Redesigning an antibody Fv against a DUF6894 protein

The target was a DUF6894 domain-containing protein from Methylobacterium.

Target sequence: MGARRYRFHCTDGRDAVFDLSGRLVQRERDLRGFAEQAARALMRGGDAHDAWVGWAVDVYDPLGRRRMTLPFADVPREGR

Starting Fv, with heavy (H:) and light (L:) chains each numbered sequentially: VH: QVQLQQSGAELVRPGTSVKVSCKASGYTFTDYAMEWIKQRPGQGLEWIGVIYTDSGRANYNEKFRVKATLTADKSSSTAYMQLSSLTSDDSAVYFCARYPFDYWGQGTLVTVSA VL: DIVMTQAAPSVPVTPGESVSISCRSSKSLVRSEFFNELFWFLQRPGQSPQVLIYRISKRYSGVPDRFSGSGSGTAFTLRISRVEAEDVGVYYCMQNMFKPFTFGSGTRLEIK

In silico complex, binder last:
């Protein structure tokens, strides 16, 4: 039950941003918080919000299995 | 002491394959992704792809997706890149580097000659 | 693919002076606390590239403080103050944000 290295790759199916470092995560319930951080890191760049249409965070475990997909559209916006 | 030791220079004929090795020591191999980079004179540096050494998954530059196959052997802490159907355009120095590019192999010269 | 343009193929410098090396991306790179966006490397003759700067402006461990990186959006700069003879080589920027990762064509630093 120790920390495991998950990877938070972002993609719209054509373009991708890879999480090459990965992140050590203690509990699987914490994955959503890290996925939201990854999505916000990209969306914070001031691009028009439609620039990220179709983008999602795909979360992979150390065995390469996809554990979760979080659409950028589902990420709560700060300060609403 | 982190070290990435690559296999020696290759002189090969067109249409054949070559497999370049990159042996890691001095760190936990599965903690770091391994990158592969091509350097040709006049073409600069090109990213070939990355292998996630814990899972064995790889992501490729689409330009190299058919040309290159990346693998990793955890038991020997060694990453491999196989180049297939060699042509003269494949003549280059090939580097392995662990992410975040803080350590690089010494490079492997591949020369494809008729 | 994102094109990384280093407009100057070489830059002559007198030792002790300062120099700036420019890099432009064809697409805006988003400054991030989660991903590494842009690296600067030095490749000395006959050697592998070595990392100098990551995340646009962060010096890698052991890199002298006379190297600094800056920029945002599409324009990035590596500044080298008090240039030394050991700084000779080719400097590359690389975007590491959008697949495929792409390098600039390189800028050779020469002592004049």
């Amino acid at each position: 039950m120790g920390a495991r290295r998950y990877r938070f790759h972002c993609t719209d199916g054509r373009d991708a941003v890879f999480d090459l470092s990965g992140r050590l995560v203690q509990r699987e319930r914490d994955l959503r918080g890290f996925a939201e951080q990854a999505a916000r890191a990209l969306m914070r760049g001031g691009d028009a919000h439609d620039a990220w249409v179709g983008w999602a965070v795909d979360v992979y475990d150390p065995l390469g299995r996809r554990r979760m997909t979080l659409p950028f559209a589902d990420v709560p916006r700060e300060g609403r | 002491q982190v070290q990435l030791q690559q296999s020696g220079a290759e002189l090969v004929r067109p249409g054949t394959s070559v497999k370049v090795s990159c042996k890691a020591s001095g760190y936990t191999f599965t903690d770091y992704a391994m990158e592969w980079i091509k350097q040709r004179p006049g073409q600069g540096l090109e990213w070939i792809g990355v292998i996630y050494t814990d899972s064995g998954r790889a992501n490729y530059n689409e330009k190299f997706r058919v040309k290159a196959t990346l693998t990793a052997d955890k038991s020997s802490s060694t990453a491999y890149m196989q180049l297939s159907s060699l042509t003269s355009d494949d003549s280059a120095v090939y580097f392995c580097a662990r992410y975040p590019f803080d350590y690089w192999g010494q490079g492997t010269l591949v020369t494809v000659s008729a | 693919d994102i094109v990384m343009t280093q407009a100057a193929p070489s830059v002559p410098v007198t030792p002790g002076e300062s120099v700036s090396i420019s890099c432009r991306s064809s697409k805006s790179l988003v400054r991030s606390e989660f991903f590494n966006e842009l690296f600067w490397f030095l490749q000395r003759p006959g050697q592998s590239p070595q990392v100098l700067i990551y995340r646009i402006s962060k010096r890698y461990s052991g890199v002298p403080d006379r190297f600094s990186g800056s920029g945002s959006g599409t324009a990035f700069t590596l500044r080298i103050s008090r240039v030394e003879a050991e700084d000779v080589g080719v400097y590359y920027c690389m975007q590491n944000m959008f697949k495929p990762f792409t390098f600039g064509s390189g800028t050779r630093l020469e002592i004049k």

All structures and binding outcomes here were computed, and none was measured in an assay.

The first trial combined H:N59→L, L:F34→W and L:F101→W, which together were expected to raise affinity. In CDR-L1, L:W34 kept the old contacts with target F8, R23, Q37 and A38, reached target F34 and added a hydrogen bond to D19, plausibly through its ring NH. H:L59 in CDR-H2 still lay against target F18, and L:W101 in CDR-L3 against F18 and L20. The credit could not be divided here, and all three went into the parent sequence, the best design so far.

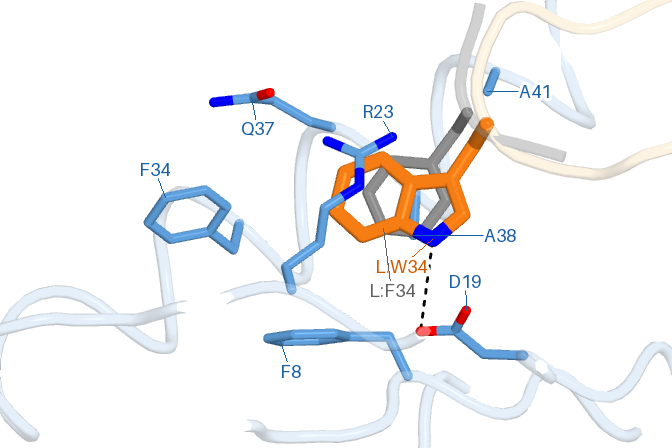
L:F34→W beside target F8, D19, R23, F34, Q37 and A38, with the old side chain gray, the new one orange and the target blue. The close-ups each come from a single predicted structure, whose polar contacts are dashed; a bond that most other predictions lack is treated as absent in the text.

L:W34→D probably made a far worse binder, with no reliable placement on the target. Aspartate removed the ring that had spanned the target's strands and helix, and likely put a negative charge near target D19.

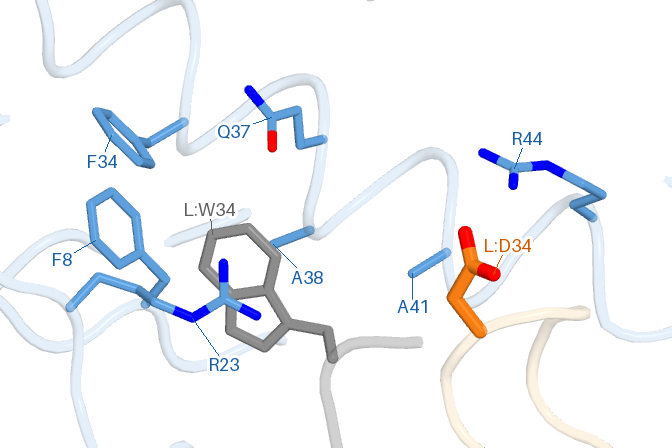
L:W34→D laid onto the earlier pose, near target F8, R23, F34, Q37 and A38.

With L:K27→I, the Fv was predicted to bind much less readily, and its position became uncertain. This CDR-L1 lysine had only grazed target D15. Lost charge attraction may have mattered, but so light a contact hardly explained the drop.

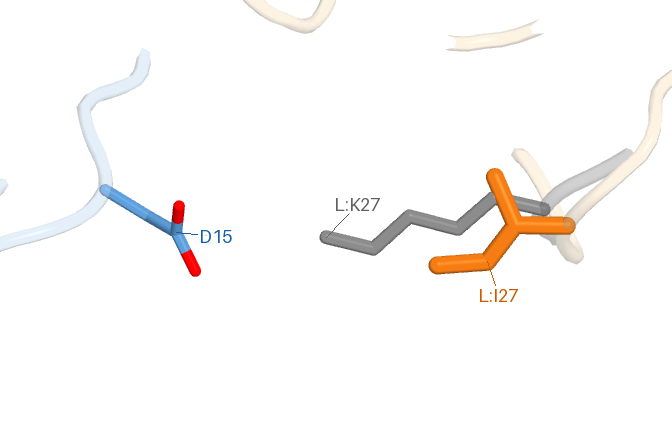
L:K27→I laid onto the earlier pose, near target D15.

For the H:D54→L variant, predicted affinity fell sharply, and no dependable complex emerged. The CDR-H2 aspartate had formed a salt bridge with R7 on a target strand, which uncharged leucine could not supply.

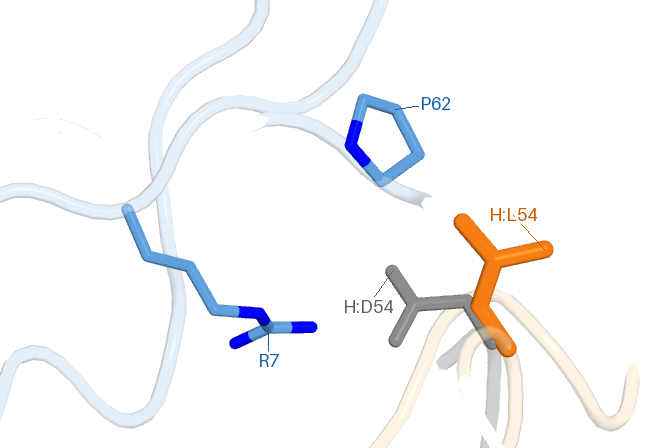
H:D54→L laid onto the earlier pose, near target R7 and P62.

Together, L:W34→F, L:F35→W and L:W101→L were expected to lower affinity greatly, and the binding mode was unresolved. The first removed the hydrogen bond donor for target D19, and the third shrank the side chain over F18 and L20. The second enlarged a CDR-L1 ring nestled among target C10, V17, F18, D19 and L42. Any could have been responsible.

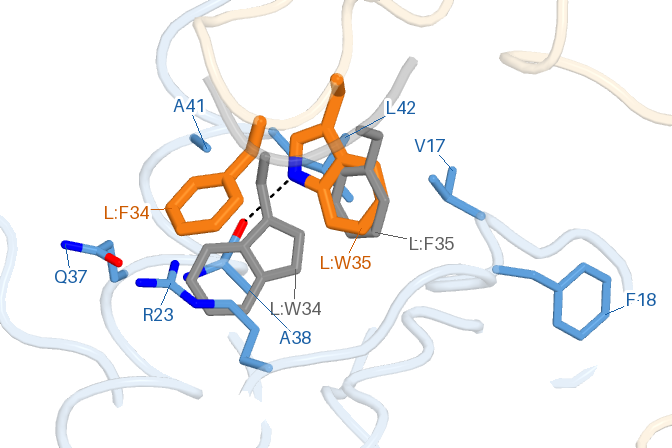
L:F35→W and L:W34→F with target V17, F18, R23, Q37, A38 and L42.

L:S32→R was probably a much weaker binder, and could not be placed with confidence. The small CDR-L1 serine had rested against A41 on the target helix, where a long, charged arginine may not have fitted.

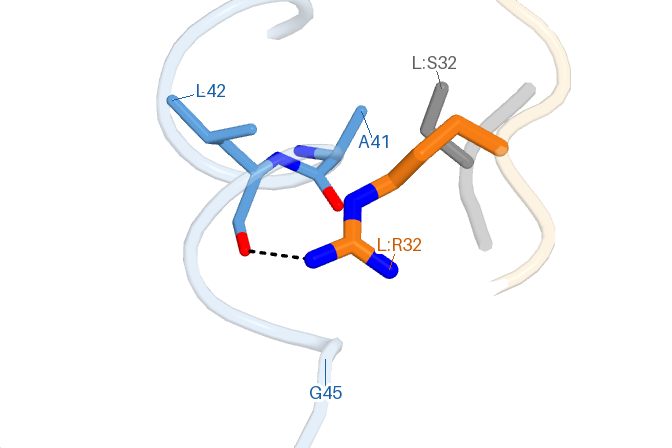
L:S32→R with target A41, L42 and G45.

Carrying L:N96→E, the Fv was modelled as binding far less readily, without a settled orientation. The CDR-L3 asparagine had just brushed target L20. A charge beside that hydrophobic residue could be costly, though the contacts offered little evidence.

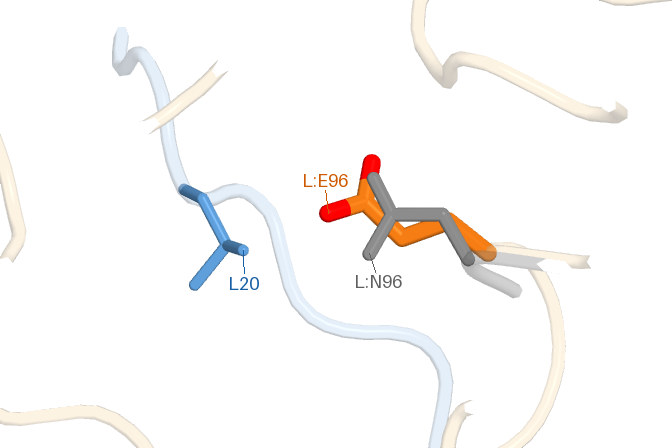
L:N96→E with target L20.

For H:Y52→R, computed affinity dropped steeply, leaving no trustworthy pose. The CDR-H2 tyrosine had lain against target R7 and L20. Arginine likely gave L20 a poorer surface while bringing like charge toward R7.

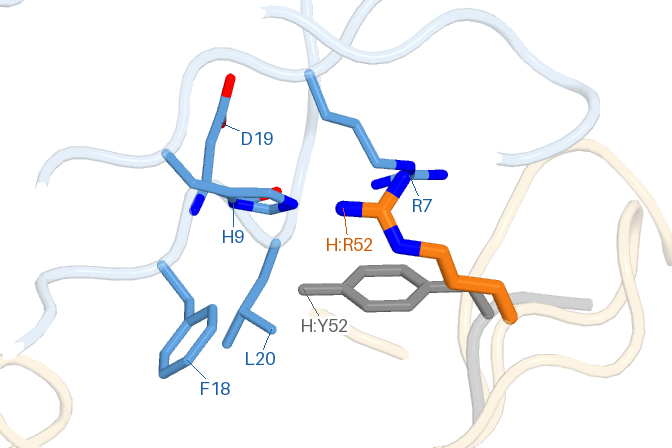
H:Y52→R laid onto the earlier pose, near target R7, H9 and L20.

The combination of H:Y99→K, L:F35→W and L:F98→R was expected to cut affinity severely, and gave no convincing complex. Charged side chains replaced the CDR-H3 ring on target L20 and S21 and the CDR-L3 ring on V17. Both changes plausibly hurt hydrophobic packing, but neither could be separated from the added bulk at L:35.

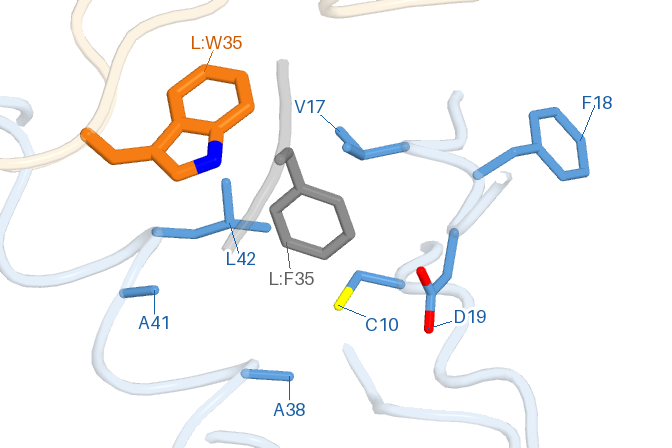
L:F35→W laid onto the earlier pose, near target C10, V17, F18, D19 and L42.

H:L59→N, a return to the starting residue, probably gave a far worse binder. Asparagine still touched target F18, and H:Y52 regained H9. However, H:S55 lost its backbone hydrogen bond to target P62, L:V30 lost W52 and L:F35 lost C10. This isolated the leucine's value, suggesting that a nonpolar partner for F18 helped seat the whole Fv.

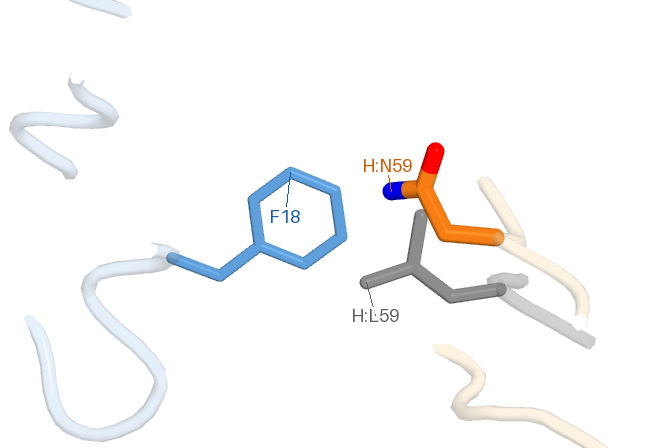
H:L59→N with target F18.

With H:Y52→F, the Fv was predicted to bind more readily. The ring met target R7 and L20 just as before, so the contacts did not explain the gain. Perhaps the hydroxyl had been costly to bury. H:F52 joined the parent sequence.

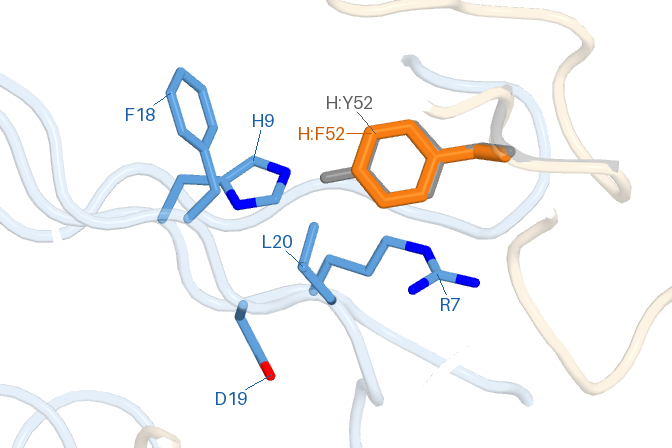
H:Y52→F with target R7, H9, F18, D19 and L20.

For L:F35→P, predicted affinity fell a long way, and the docking became unreliable. Proline could hardly fill the phenylalanine's space between target C10, V17, F18, D19 and L42, and may also have bent CDR-L1.

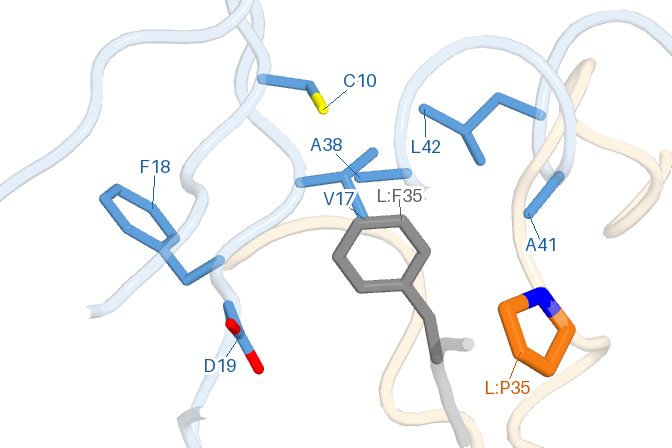
L:F35→P laid onto the earlier pose, near target C10, V17, F18, D19 and L42.

L:F98→W was expected to raise affinity. The larger CDR-L3 ring kept target V17 and extended to W55, although L:W101 lost touch with F18. Wider coverage of this hydrophobic patch apparently outweighed that loss, and the replacement was carried forward.

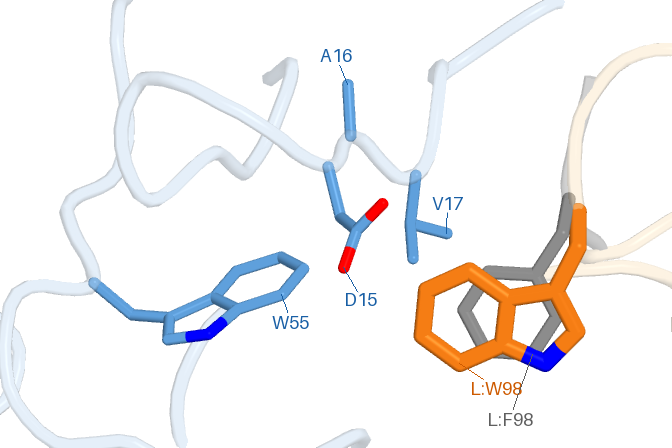
L:F98→W with target D15, A16, V17 and W55.

L:W34→Y was probably a neutral change for binding. Tyrosine kept the hydrogen bond to target D19 and leaned on D19, R23 and A38, but gave up F8, F34 and Q37. Meanwhile, L:K27 gained a salt bridge with target D15, which may have compensated. An aromatic ring with a hydrogen bond donor seemed to suit this spot in either form. The parent sequence kept tryptophan.

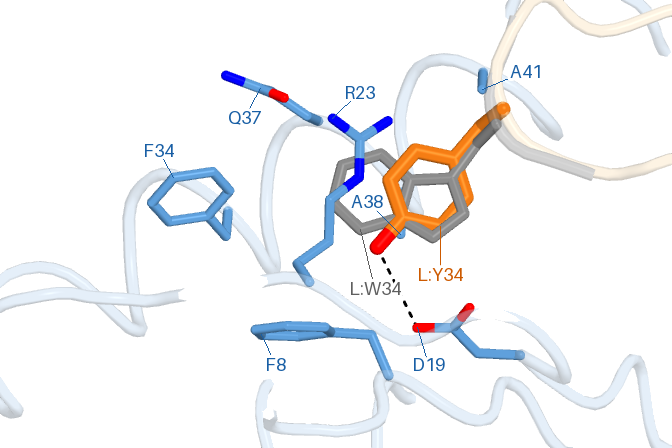
L:W34→Y with target F8, D19, R23, F34, Q37 and A38.

Given H:F52→Y, H:D54→W and H:L59→F, the Fv was predicted to bind much less readily and had no well-defined position. These restored the less favored hydroxyl near target R7, H9 and L20, removed the charge paired with R7, and added bulk against F18. Their separate effects were unknown.

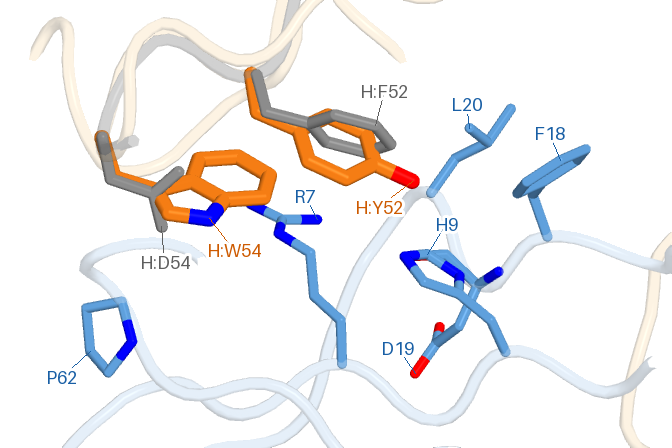
H:F52→Y and H:D54→W laid onto the earlier pose, near target R7, H9, L20 and P62.

For H:D54→N, modelled affinity dropped heavily, and the complex was again uncertain. Asparagine nearly matches aspartate in shape but cannot form a salt bridge with target R7. Alongside the leucine result, this pointed to the charge itself as what mattered.

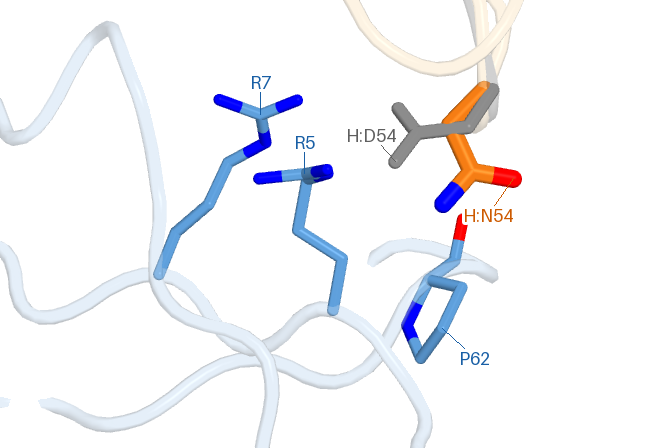
H:D54→N laid onto the earlier pose, near target R5, R7 and P62.

H:Y99→F, L:E33→R and L:F35→L were jointly expected to lower affinity by a wide margin, with no credible pose. The first removed a hydroxyl near target L20 and S21. The second reversed a CDR-L1 charge that had skimmed target R23 and A41, and the third took away the ring between V17 and L42. Repulsion from R23 and looser packing were both possible, but neither was isolated.

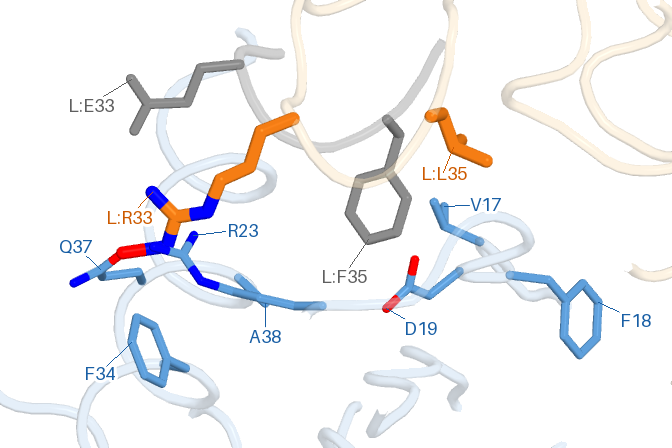
L:F35→L and L:E33→R with target V17, F18, D19, R23 and A38.

The set H:D31→S, H:D54→P and L:E33→D probably made a far worse binder. The salt bridges from H:D31 in CDR-H1 to target R5 and from H:D54 to R7 gave way to glancing contacts, while L:D33 stayed faintly in touch with R23. Hydrogen bonds from H:S55 to target P62 and from L:W34 to D19 also vanished, as did the contact of L:S32 with A41, though L:W101 regained F18. The lost charge pairs were a likely cause, but the replacements could not be judged separately.

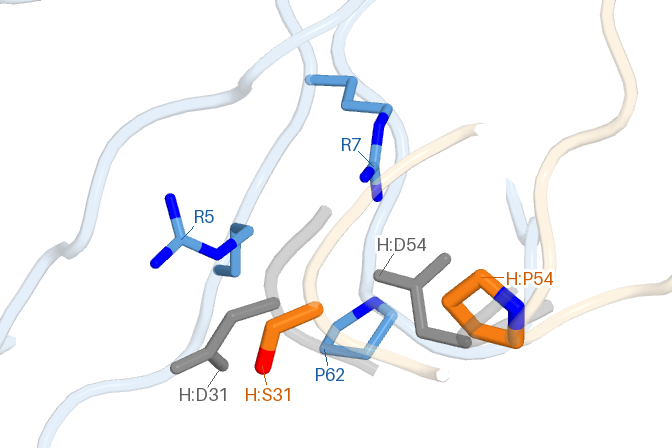
H:D54→P and H:D31→S with target R5, R7 and P62.

The best design overall carried H:Y52→F, H:N59→L, L:F34→W, L:F98→W and L:F101→W. It was predicted to bind far better than the starting Fv, with a confidently modelled interface.

Final sequence: VH: QVQLQQSGAELVRPGTSVKVSCKASGYTFTDYAMEWIKQRPGQGLEWIGVIFTDSGRALYNEKFRVKATLTADKSSSTAYMQLSSLTSDDSAVYFCARYPFDYWGQGTLVTVSA VL: DIVMTQAAPSVPVTPGESVSISCRSSKSLVRSEWFNELFWFLQRPGQSPQVLIYRISKRYSGVPDRFSGSGSGTAFTLRISRVEAEDVGVYYCMQNMWKPWTFGSGTRLEIK

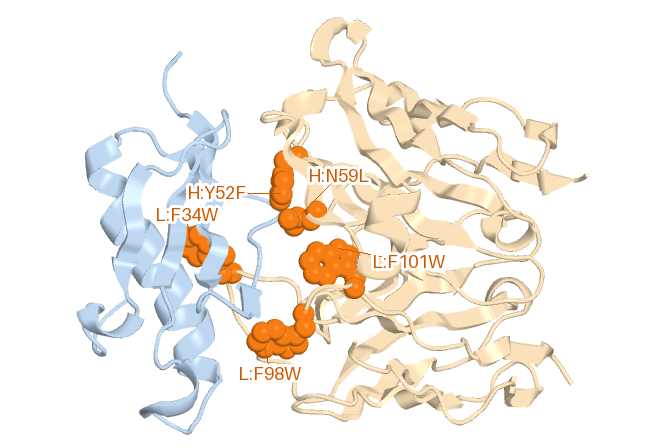
The whole final complex, with the target pale blue, the binder pale orange and side chains that differ from the start as orange spheres.

For this target, the predictions favored hydrophobic cover along the stretch from V17 to L20. That meant phenylalanine at H:52 against L20, leucine at H:59 against F18, and tryptophan at L:98 across V17 and W55. H:Y99 and L:W101 also covered L20, although neither was tested alone. Toward the target helix, the predictions favored keeping phenylalanine at L:35, a small residue at L:32, and tryptophan or tyrosine at L:34 to hydrogen bond with D19.

Around that core, they favored a negative charge at H:54 for target R7, while H:D31 paired with R5 and the H:S55 backbone with P62. The changes to avoid were neutralizing H:54, returning H:59 to asparagine, placing proline at L:35, swapping L:K27 for isoleucine, and introducing arginine at H:52 or L:32 or an acid at L:34 or L:96.